Mutating a nanobody against thioredoxin

The target was thioredoxin from Sinobacterium caligoides: MQESLPAYQKDLAVILEHIDRRDSFVLNIVADWCTDCTERQAPLMAGFVERLNDESILTVQLLAQHEKNEYLSPEHCSFVAKLGGHGFPRTVAFINGIADSESYVEVVEEHTMKKLADKFIQKLRAN

The starting nanobody, numbered sequentially along its chain, was: DVQLQASGGGSVQAGGSLRLSCVASQNLSEDSVLGWYRQVPGSQRERVALIYLELKLYAGSVEGRFTISRDNAKNSIYLQMNNLKPEDSAVYYCRALDNKLYWGQGTQVTVSS

Predicted structure:
Amino acid sequence: MQESLPAYQKDLAVILEHIDRRDSFVLNIVADWCTDCTERQAPLMAGFVERLNDESILTVQLLAQHEKNEYLSPEHCSFVAKLGGHGFPRTVAFINGIADSESYVEVVEEHTMKKLADKFIQKLRAN
Amino acid sequence: DVQLQASGGGSVQAGGSLRLSCVASQNLSEDSVLGWYRQVPGSQRERVALIYLELKLYAGSVEGRFTISRDNAKNSIYLQMNNLKPEDSAVYYCRALDNKLYWGQGTQVTVSS
Repeated sequence: MQESLPAYQKDLAVILEHIDRRDSFVLNIVADWCTDCTERQAPLMAGFVERLNDESILTVQLLAQHEKNEYLSPEHCSFVAKLGGHGFPRTVAFINGIADSESYVEVVEEHTMKKLADKFIQKLRAN
Repeated sequence: DVQLQASGGGSVQAGGSLRLSCVASQNLSEDSVLGWYRQVPGSQRERVALIYLELKLYAGSVEGRFTISRDNAKNSIYLQMNNLKPEDSAVYYCRALDNKLYWGQGTQVTVSS
């Protein structure tokens, strides 16, 4: 059980509101059982989010599962399936409310996280 | 090309009810983000409600009074509006966001005090 959540972690409803408004943003999808998410990527997430926020890019995280193979709801399951399905952590850009076709799975090291942030900055500032 | 046809508007006294309907000309994917918006002349359109599968979200001003629903067999989206107030008067539009953005033509709702 997690006692406190990062400020960037949001409920699916909040993410759907961003999509509905046609916002451009970066979405990071994680699972509580996923050690790549909780042990490797999580310590890097604040810096990643700050880097993107400094460029005025909204960055949010969705928790998809508490337990392996069990989504928080049918809506979480359908939403994640549309973005590529299993494979955590997953990071994807939304451009004017539409998910980019390319997503990035298991980016969990500092140097690759920095490269990913730079890639999103270029992609989203061009839009 | 998907076309959305909204209907069901009209004039009612405050406290009354109306049910809006919106029919799509083609099947929309089940994971489309669907919604109802409204616009008063001189203002921007505002989201009234959205539905994604069984997840429903409402503007604070209509929560508890309006209900959005979907009937996939009929390619239809509904907005049940209860306890209507004069500030609910607007042109109401349905909207689908799939891989593309589709808007319906508006239907006028007028609530007299």

Every structure and every effect on binding described here came from computation, with no experiment behind it.

With D31S in CDR1 and Y52W in CDR2, binding was likely to be far poorer. The nanobody's D31 had rested against target K82, while Y52 had lain against target L16, E75 and F79 and hydrogen-bonded to the F79 backbone. The variant could not be placed reliably on the target. Tryptophan is bulkier and lacks tyrosine's hydroxyl, and serine has little reach, but either mutation could have been responsible. Both were dropped.

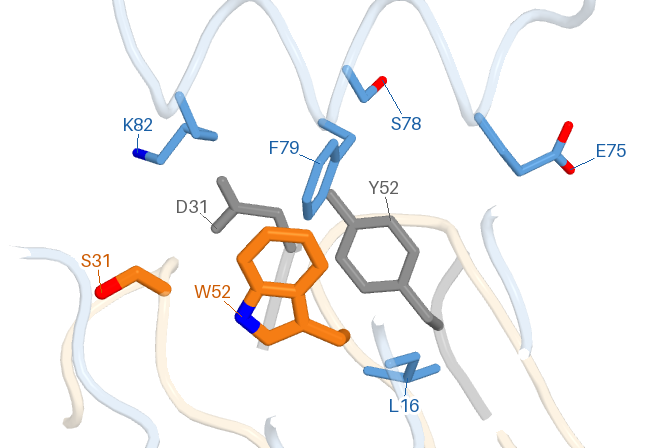
Y52W and D31S are shown near target L16, E75, S78, F79 and K82, with old side chains in gray, new ones in orange and target residues in blue. These views use one predicted model apiece and draw its polar contacts as dashes; the text goes by what most predictions agree on, which may be fewer bonds.

Modeling suggested that, upon L53M in CDR2, the nanobody gained affinity. Leucine had reached only target E75, whereas methionine also met P74 and S78 on the same helix. Its longer, unbranched side chain probably followed that surface more closely. The nanobody's D31 also traded its contact with target K82 for a hydrogen bond to S78. This variant became the working design.

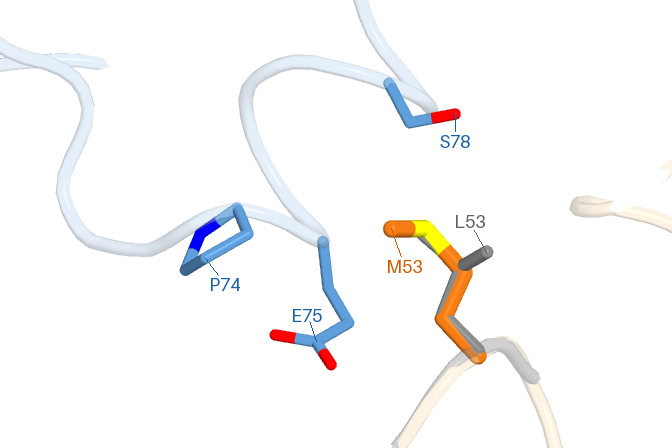
L53M is shown with target P74, E75 and S78.

As for E30I in CDR1, the nanobody ended up with better predicted binding. The glutamate had made no lasting contact, and the isoleucine only grazed target S78, although neighboring D31 regained its contact with target K82. So small a direct contact hardly explained the gain, which may have come from removing a negative charge or subtly adjusting the loop. E30I joined L53M in the working design.

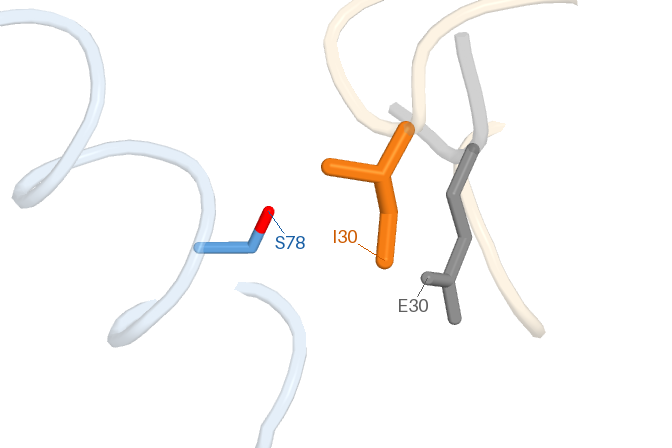
E30I is shown with target S78.

Predicted binding after I30L and L55V deteriorated sharply. Leucine at nanobody position 30 gave up the faint contact with target S78. In CDR2, L55 had spanned target L12, L16 and E75, and the shorter valine no longer reached L12. That loss of hydrophobic contact was a plausible cause, though this step alone could not separate the mutations. Neither was kept.

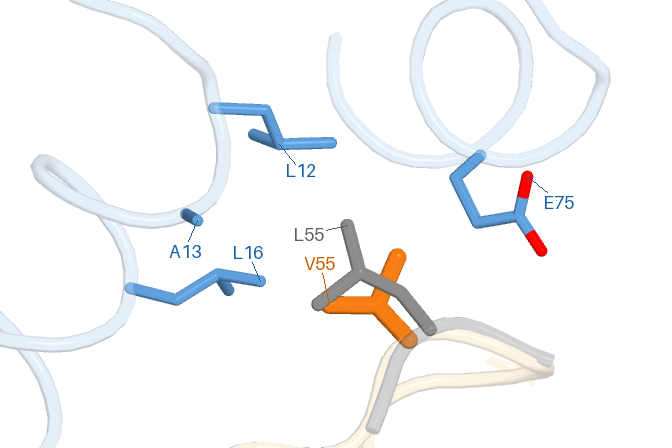
L55V is shown with target L12, A13, L16 and E75.

The V33I variant, altered in CDR1, was modeled to be about as good a binder as the working design. Valine had only skimmed target L16 and I19, and isoleucine's extra carbon brought it into fuller contact with both. The chemistry suited that hydrophobic patch, but closer packing brought no clear benefit, and the working design kept V33.

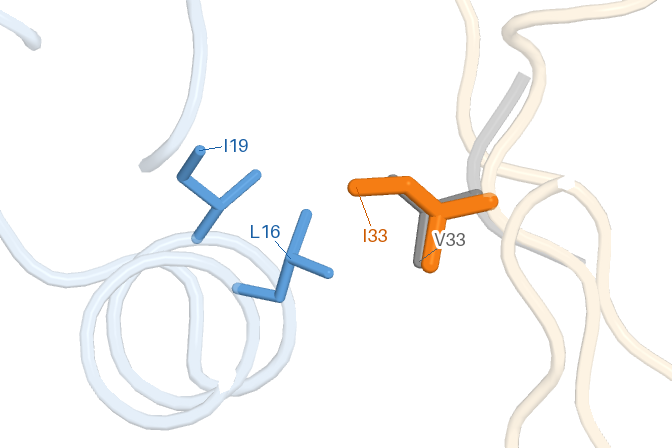
V33I is shown with target L16 and I19.

When E54K and L57M were made together in CDR2, binding was expected to be much poorer. The nanobody's K54 preserved the hydrogen bond from its backbone to target E75, while M57 lay against target A13 and L16 instead of A13 and E17. A lysine near acidic E75 might seem attractive, yet no salt bridge appeared. The charge reversal, the altered packing or both could have been costly, and the pair was set aside.

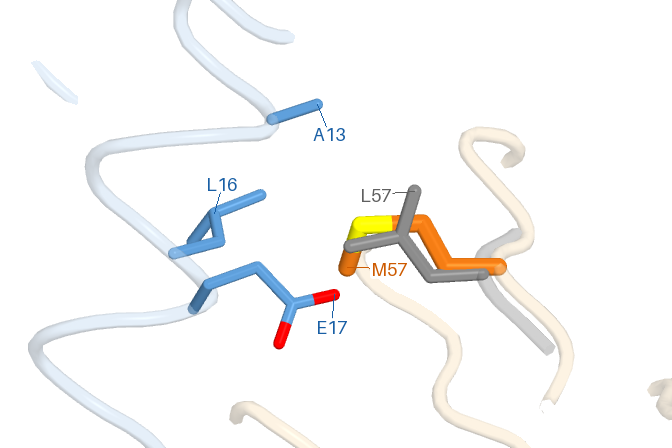
L57M is shown with target A13, L16 and E17.

Modeling indicated that L97R in CDR3 cost the nanobody affinity. Leucine had covered target I19. Arginine instead hydrogen-bonded to the backbone of target D20 and lay against R22, which it also bonded through its own backbone. The whole pose moved: nanobody D31 left target K82 for R22 and I98, and V33 met target D20, while Y37 lost its hydrogen bond to D20 and Y52 its contact with E75. The new polar contacts apparently did not repay the loss of the old arrangement, so L97 stayed.

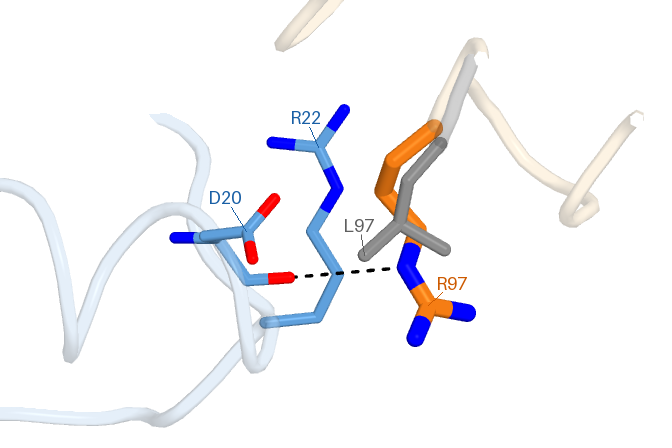
L97R is shown with target D20 and R22, with the previous nanobody laid onto the new pose.

With E54M, the nanobody ended up binding worse in the prediction. The hydrogen bond from this residue's backbone to target E75 survived, as it had with lysine, but adjacent L55 lost its contact with E75. The glutamate side chain may therefore have mattered indirectly, by helping CDR2 hold its shape. A side chain can be worth keeping even when only its backbone bonds to the target, and E54 was retained.

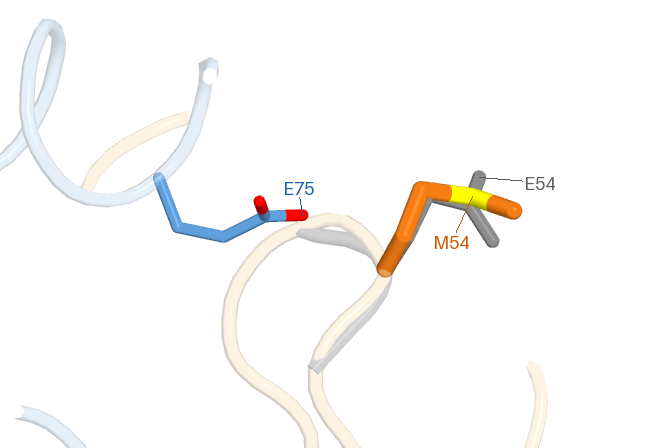
E54M is shown with target E75.

Computed binding after D98T and L101S, both in CDR3, fell steeply. Nanobody residue 98 brushed the target's I98 whether it was aspartate or threonine. L101 had leaned on target R22, which serine could scarcely reach. Leucine can cover the hydrocarbon stem of an arginine, so that loss may have counted, as may the removal of the aspartate's charge. Neither mutation went forward.

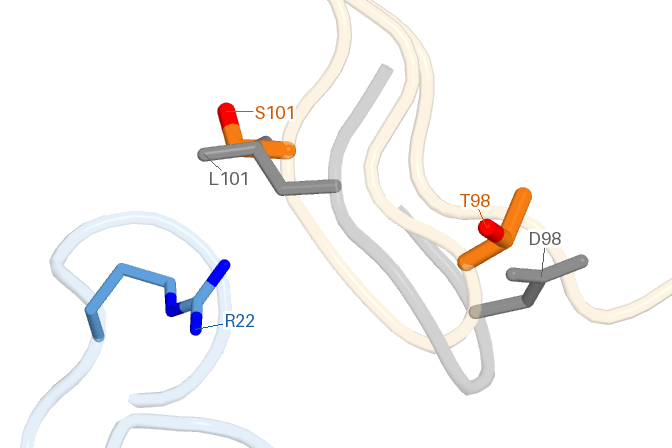
D98T and L101S are shown with target R22.

Against this target, the Y52F variant was a weaker predicted binder than the working design. Phenylalanine kept the ring contacts with target L16, E75 and F79 but lost the hydrogen bond to the F79 backbone. Nanobody L55 also slipped off target E75, while L97 picked up target I98. Since the mutation removed only a hydroxyl, that group probably helped anchor the ring, which would also fit the earlier result with the tryptophan-containing pair. Y52 remained.

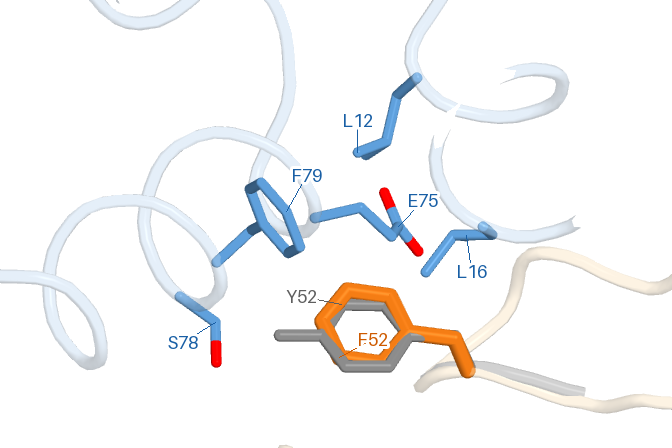
Y52F is shown with target L12, L16, E75, S78 and F79.

If D98L and N99S were made in CDR3, the model expected poorer binding. Both nanobody positions had only glancing contact with the target's I98 before and after, so the contacts did not explain the decline. Aspartate and asparagine often stabilize turns, and the loop may have depended on one of them. The working design was unchanged.

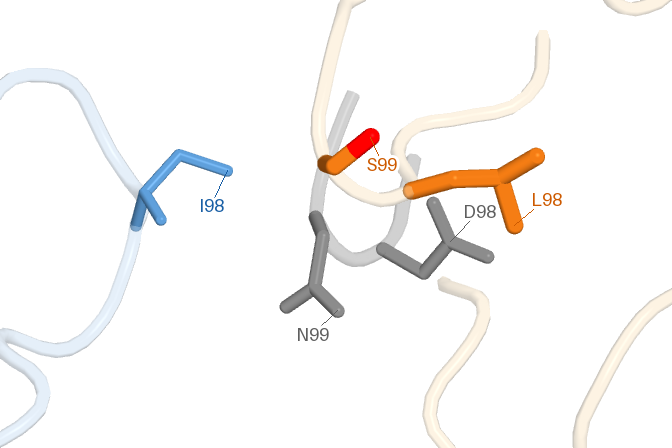
D98L and N99S are shown with target I98.

Modeling suggested that, upon I30L alone, the nanobody roughly retained its affinity. The faint contact with target S78 disappeared, so it was unlikely to have driven the gain from E30I; shedding the glutamate fitted both results better. This step also pointed to L55V as the main cause of the large loss when it was paired with I30L. The working design kept I30.

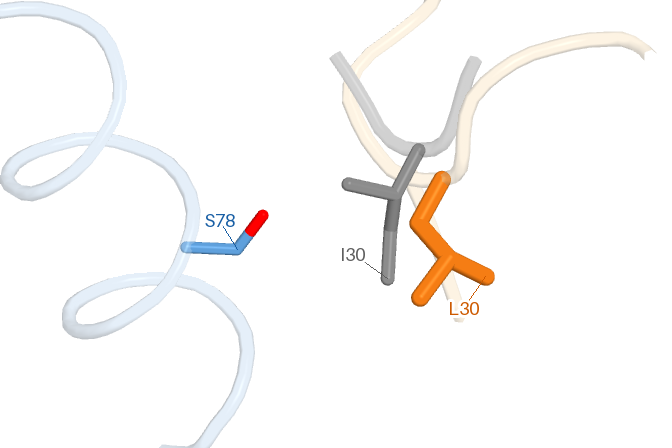
I30L is shown with target S78.

As for M53E with N99K, the nanobody was predicted to bind far worse. M53 had covered target P74, E75 and S78, and N99 had just reached target I98, but no dependable binding pose emerged for the variant. A glutamate beside target E75 would be expected to repel it, although the lysine in CDR3 could also have contributed. Both were discarded.

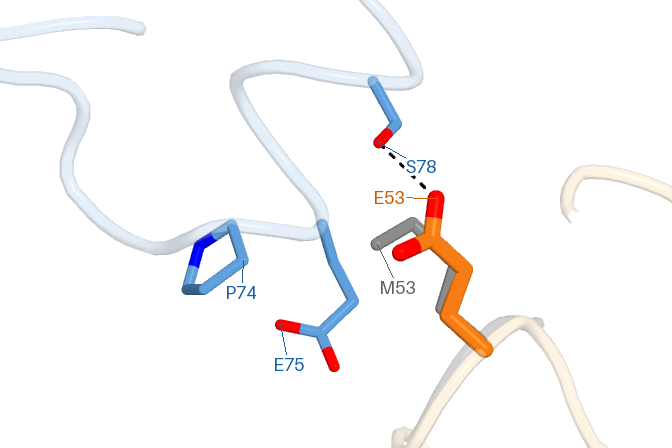
M53E is shown with target P74, E75 and S78.

Modeled binding after M53H alone deteriorated greatly. Histidine still met target E75 and S78 but lost P74. A rigid, polar ring was probably a poor substitute for a flexible, nonpolar chain here. Leucine had also missed P74 and fared worse than methionine, which supported the value of reaching that proline. M53 was kept.

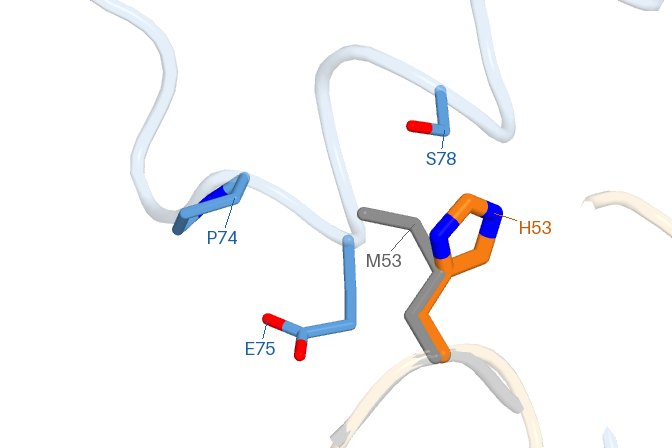
M53H is shown with target P74, E75 and S78.

The L50N variant, altered in CDR2, was computed to be a far worse binder than the working design. Leucine had sat against target D20, and with asparagine the model found no convincing placement for the nanobody. Although D20 is charged, a polar neighbor evidently did not suit it. Leucine may have shielded the bonds that nanobody Y37 and R95 made to D20, or supported CDR2 itself. The mutation was not adopted.

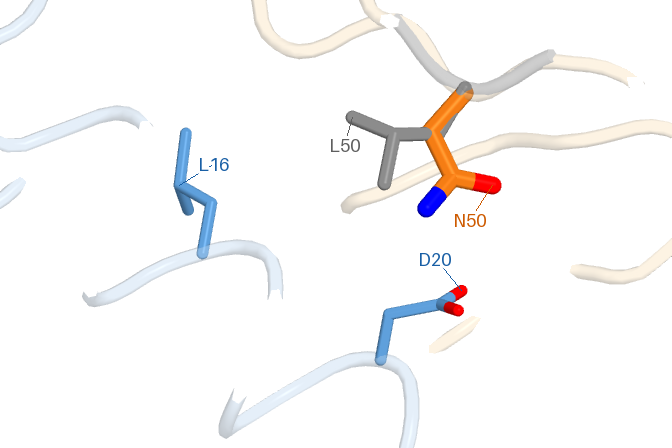
L50N is shown with target L16 and D20.

With D31N and V33I together in CDR1, binding was likely to be better. The nanobody's N31 kept the aspartate's contact with target K82 and also hydrogen-bonded to S78, while I33 again fitted more closely against target L16 and I19. Because V33I alone had made little difference, the gain probably came from D31N, by itself or in concert with I33. An amide can both donate and accept hydrogen bonds, which may have suited the serine. Both mutations entered the working design.

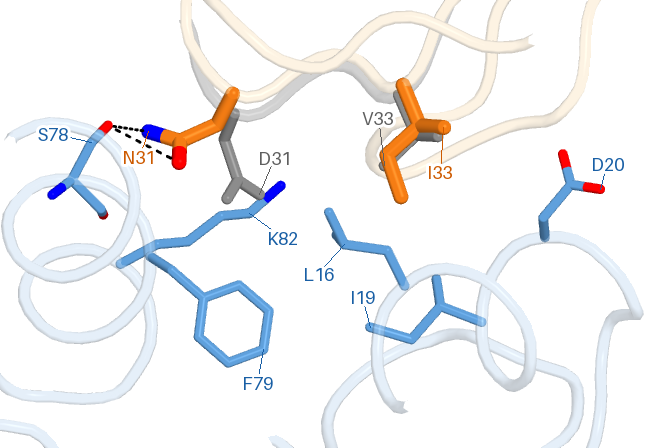
D31N and V33I are shown with target L16, I19, D20, S78, F79 and K82.

Modeling indicated that, upon L55R and L57F in CDR2, the nanobody lost much of its affinity. L55 had contacted target L12, L16 and E75, and L57 had contacted A13 and E17, but the variant had no trustworthy pose. Arginine would bring charge to a largely hydrophobic spot, and phenylalanine might crowd the helix at A13. Their effects could not be separated, and both leucines stayed.

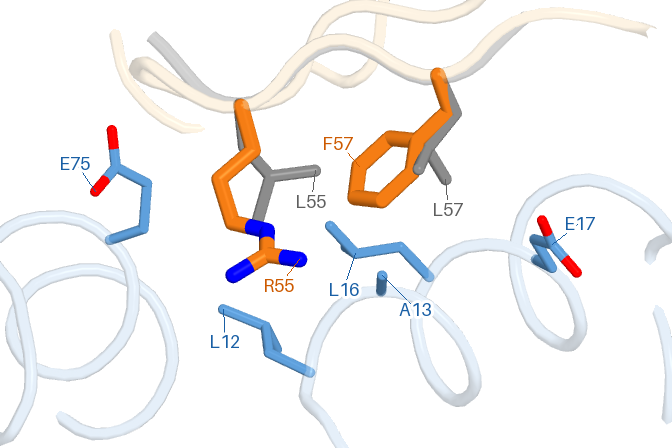
L55R and L57F are shown with target L12, A13, L16, E17 and E75, with the variant laid onto the earlier design's pose.

The best design carried E30I, D31N, V33I and L53M. It had a confidently modeled interface and was predicted to bind far better than the starting nanobody: DVQLQASGGGSVQAGGSLRLSCVASQNLSINSILGWYRQVPGSQRERVALIYMELKLYAGSVEGRFTISRDNAKNSIYLQMNNLKPEDSAVYYCRALDNKLYWGQGTQVTVSS

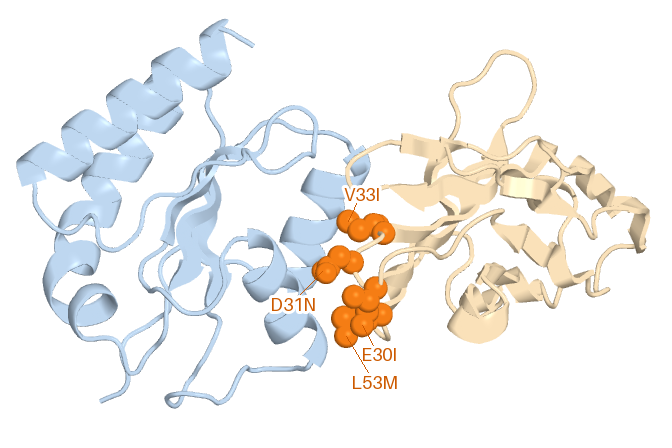
The whole final complex is shown with the target in pale blue, the nanobody in pale orange and the side chains that differ from the start as orange spheres.

The predictions favored a binder that covered two helical stretches of the target, L12 to D20 and P74 to K82, with closely fitted side chains. Nanobody CDR2 carried much of this: leucine at 50 against target D20, tyrosine at 52 with its hydroxyl available to the F79 backbone, methionine at 53 reaching P74, and leucine at 55 reaching L12. Glutamate was preferred to methionine at 54. L57, against target A13 and E17, was replaced only within unfavorable pairs.

Target D20 was the polar center of the final model, held by a hydrogen bond from nanobody Y37 and salt bridges from R47 and R95, with R47 also pairing with target E17. These nanobody residues were never varied, and R95 lay close to the like charge of target R22. In CDR1, the predictions favored isoleucine or leucine at 30, and asparagine at 31, facing target S78 and K82, alongside isoleucine at 33. In CDR3 they favored leucine at 97 against target I19 and, more tentatively, keeping N99, L101 and D98, which formed a salt bridge with target K82 in the final model.

The predictions argued against polar or charged replacements at nanobody positions 50, 53 and 97, against shortening L55, and against removing the Y52 hydroxyl. They favored modest changes that extended contact while leaving the established pose intact.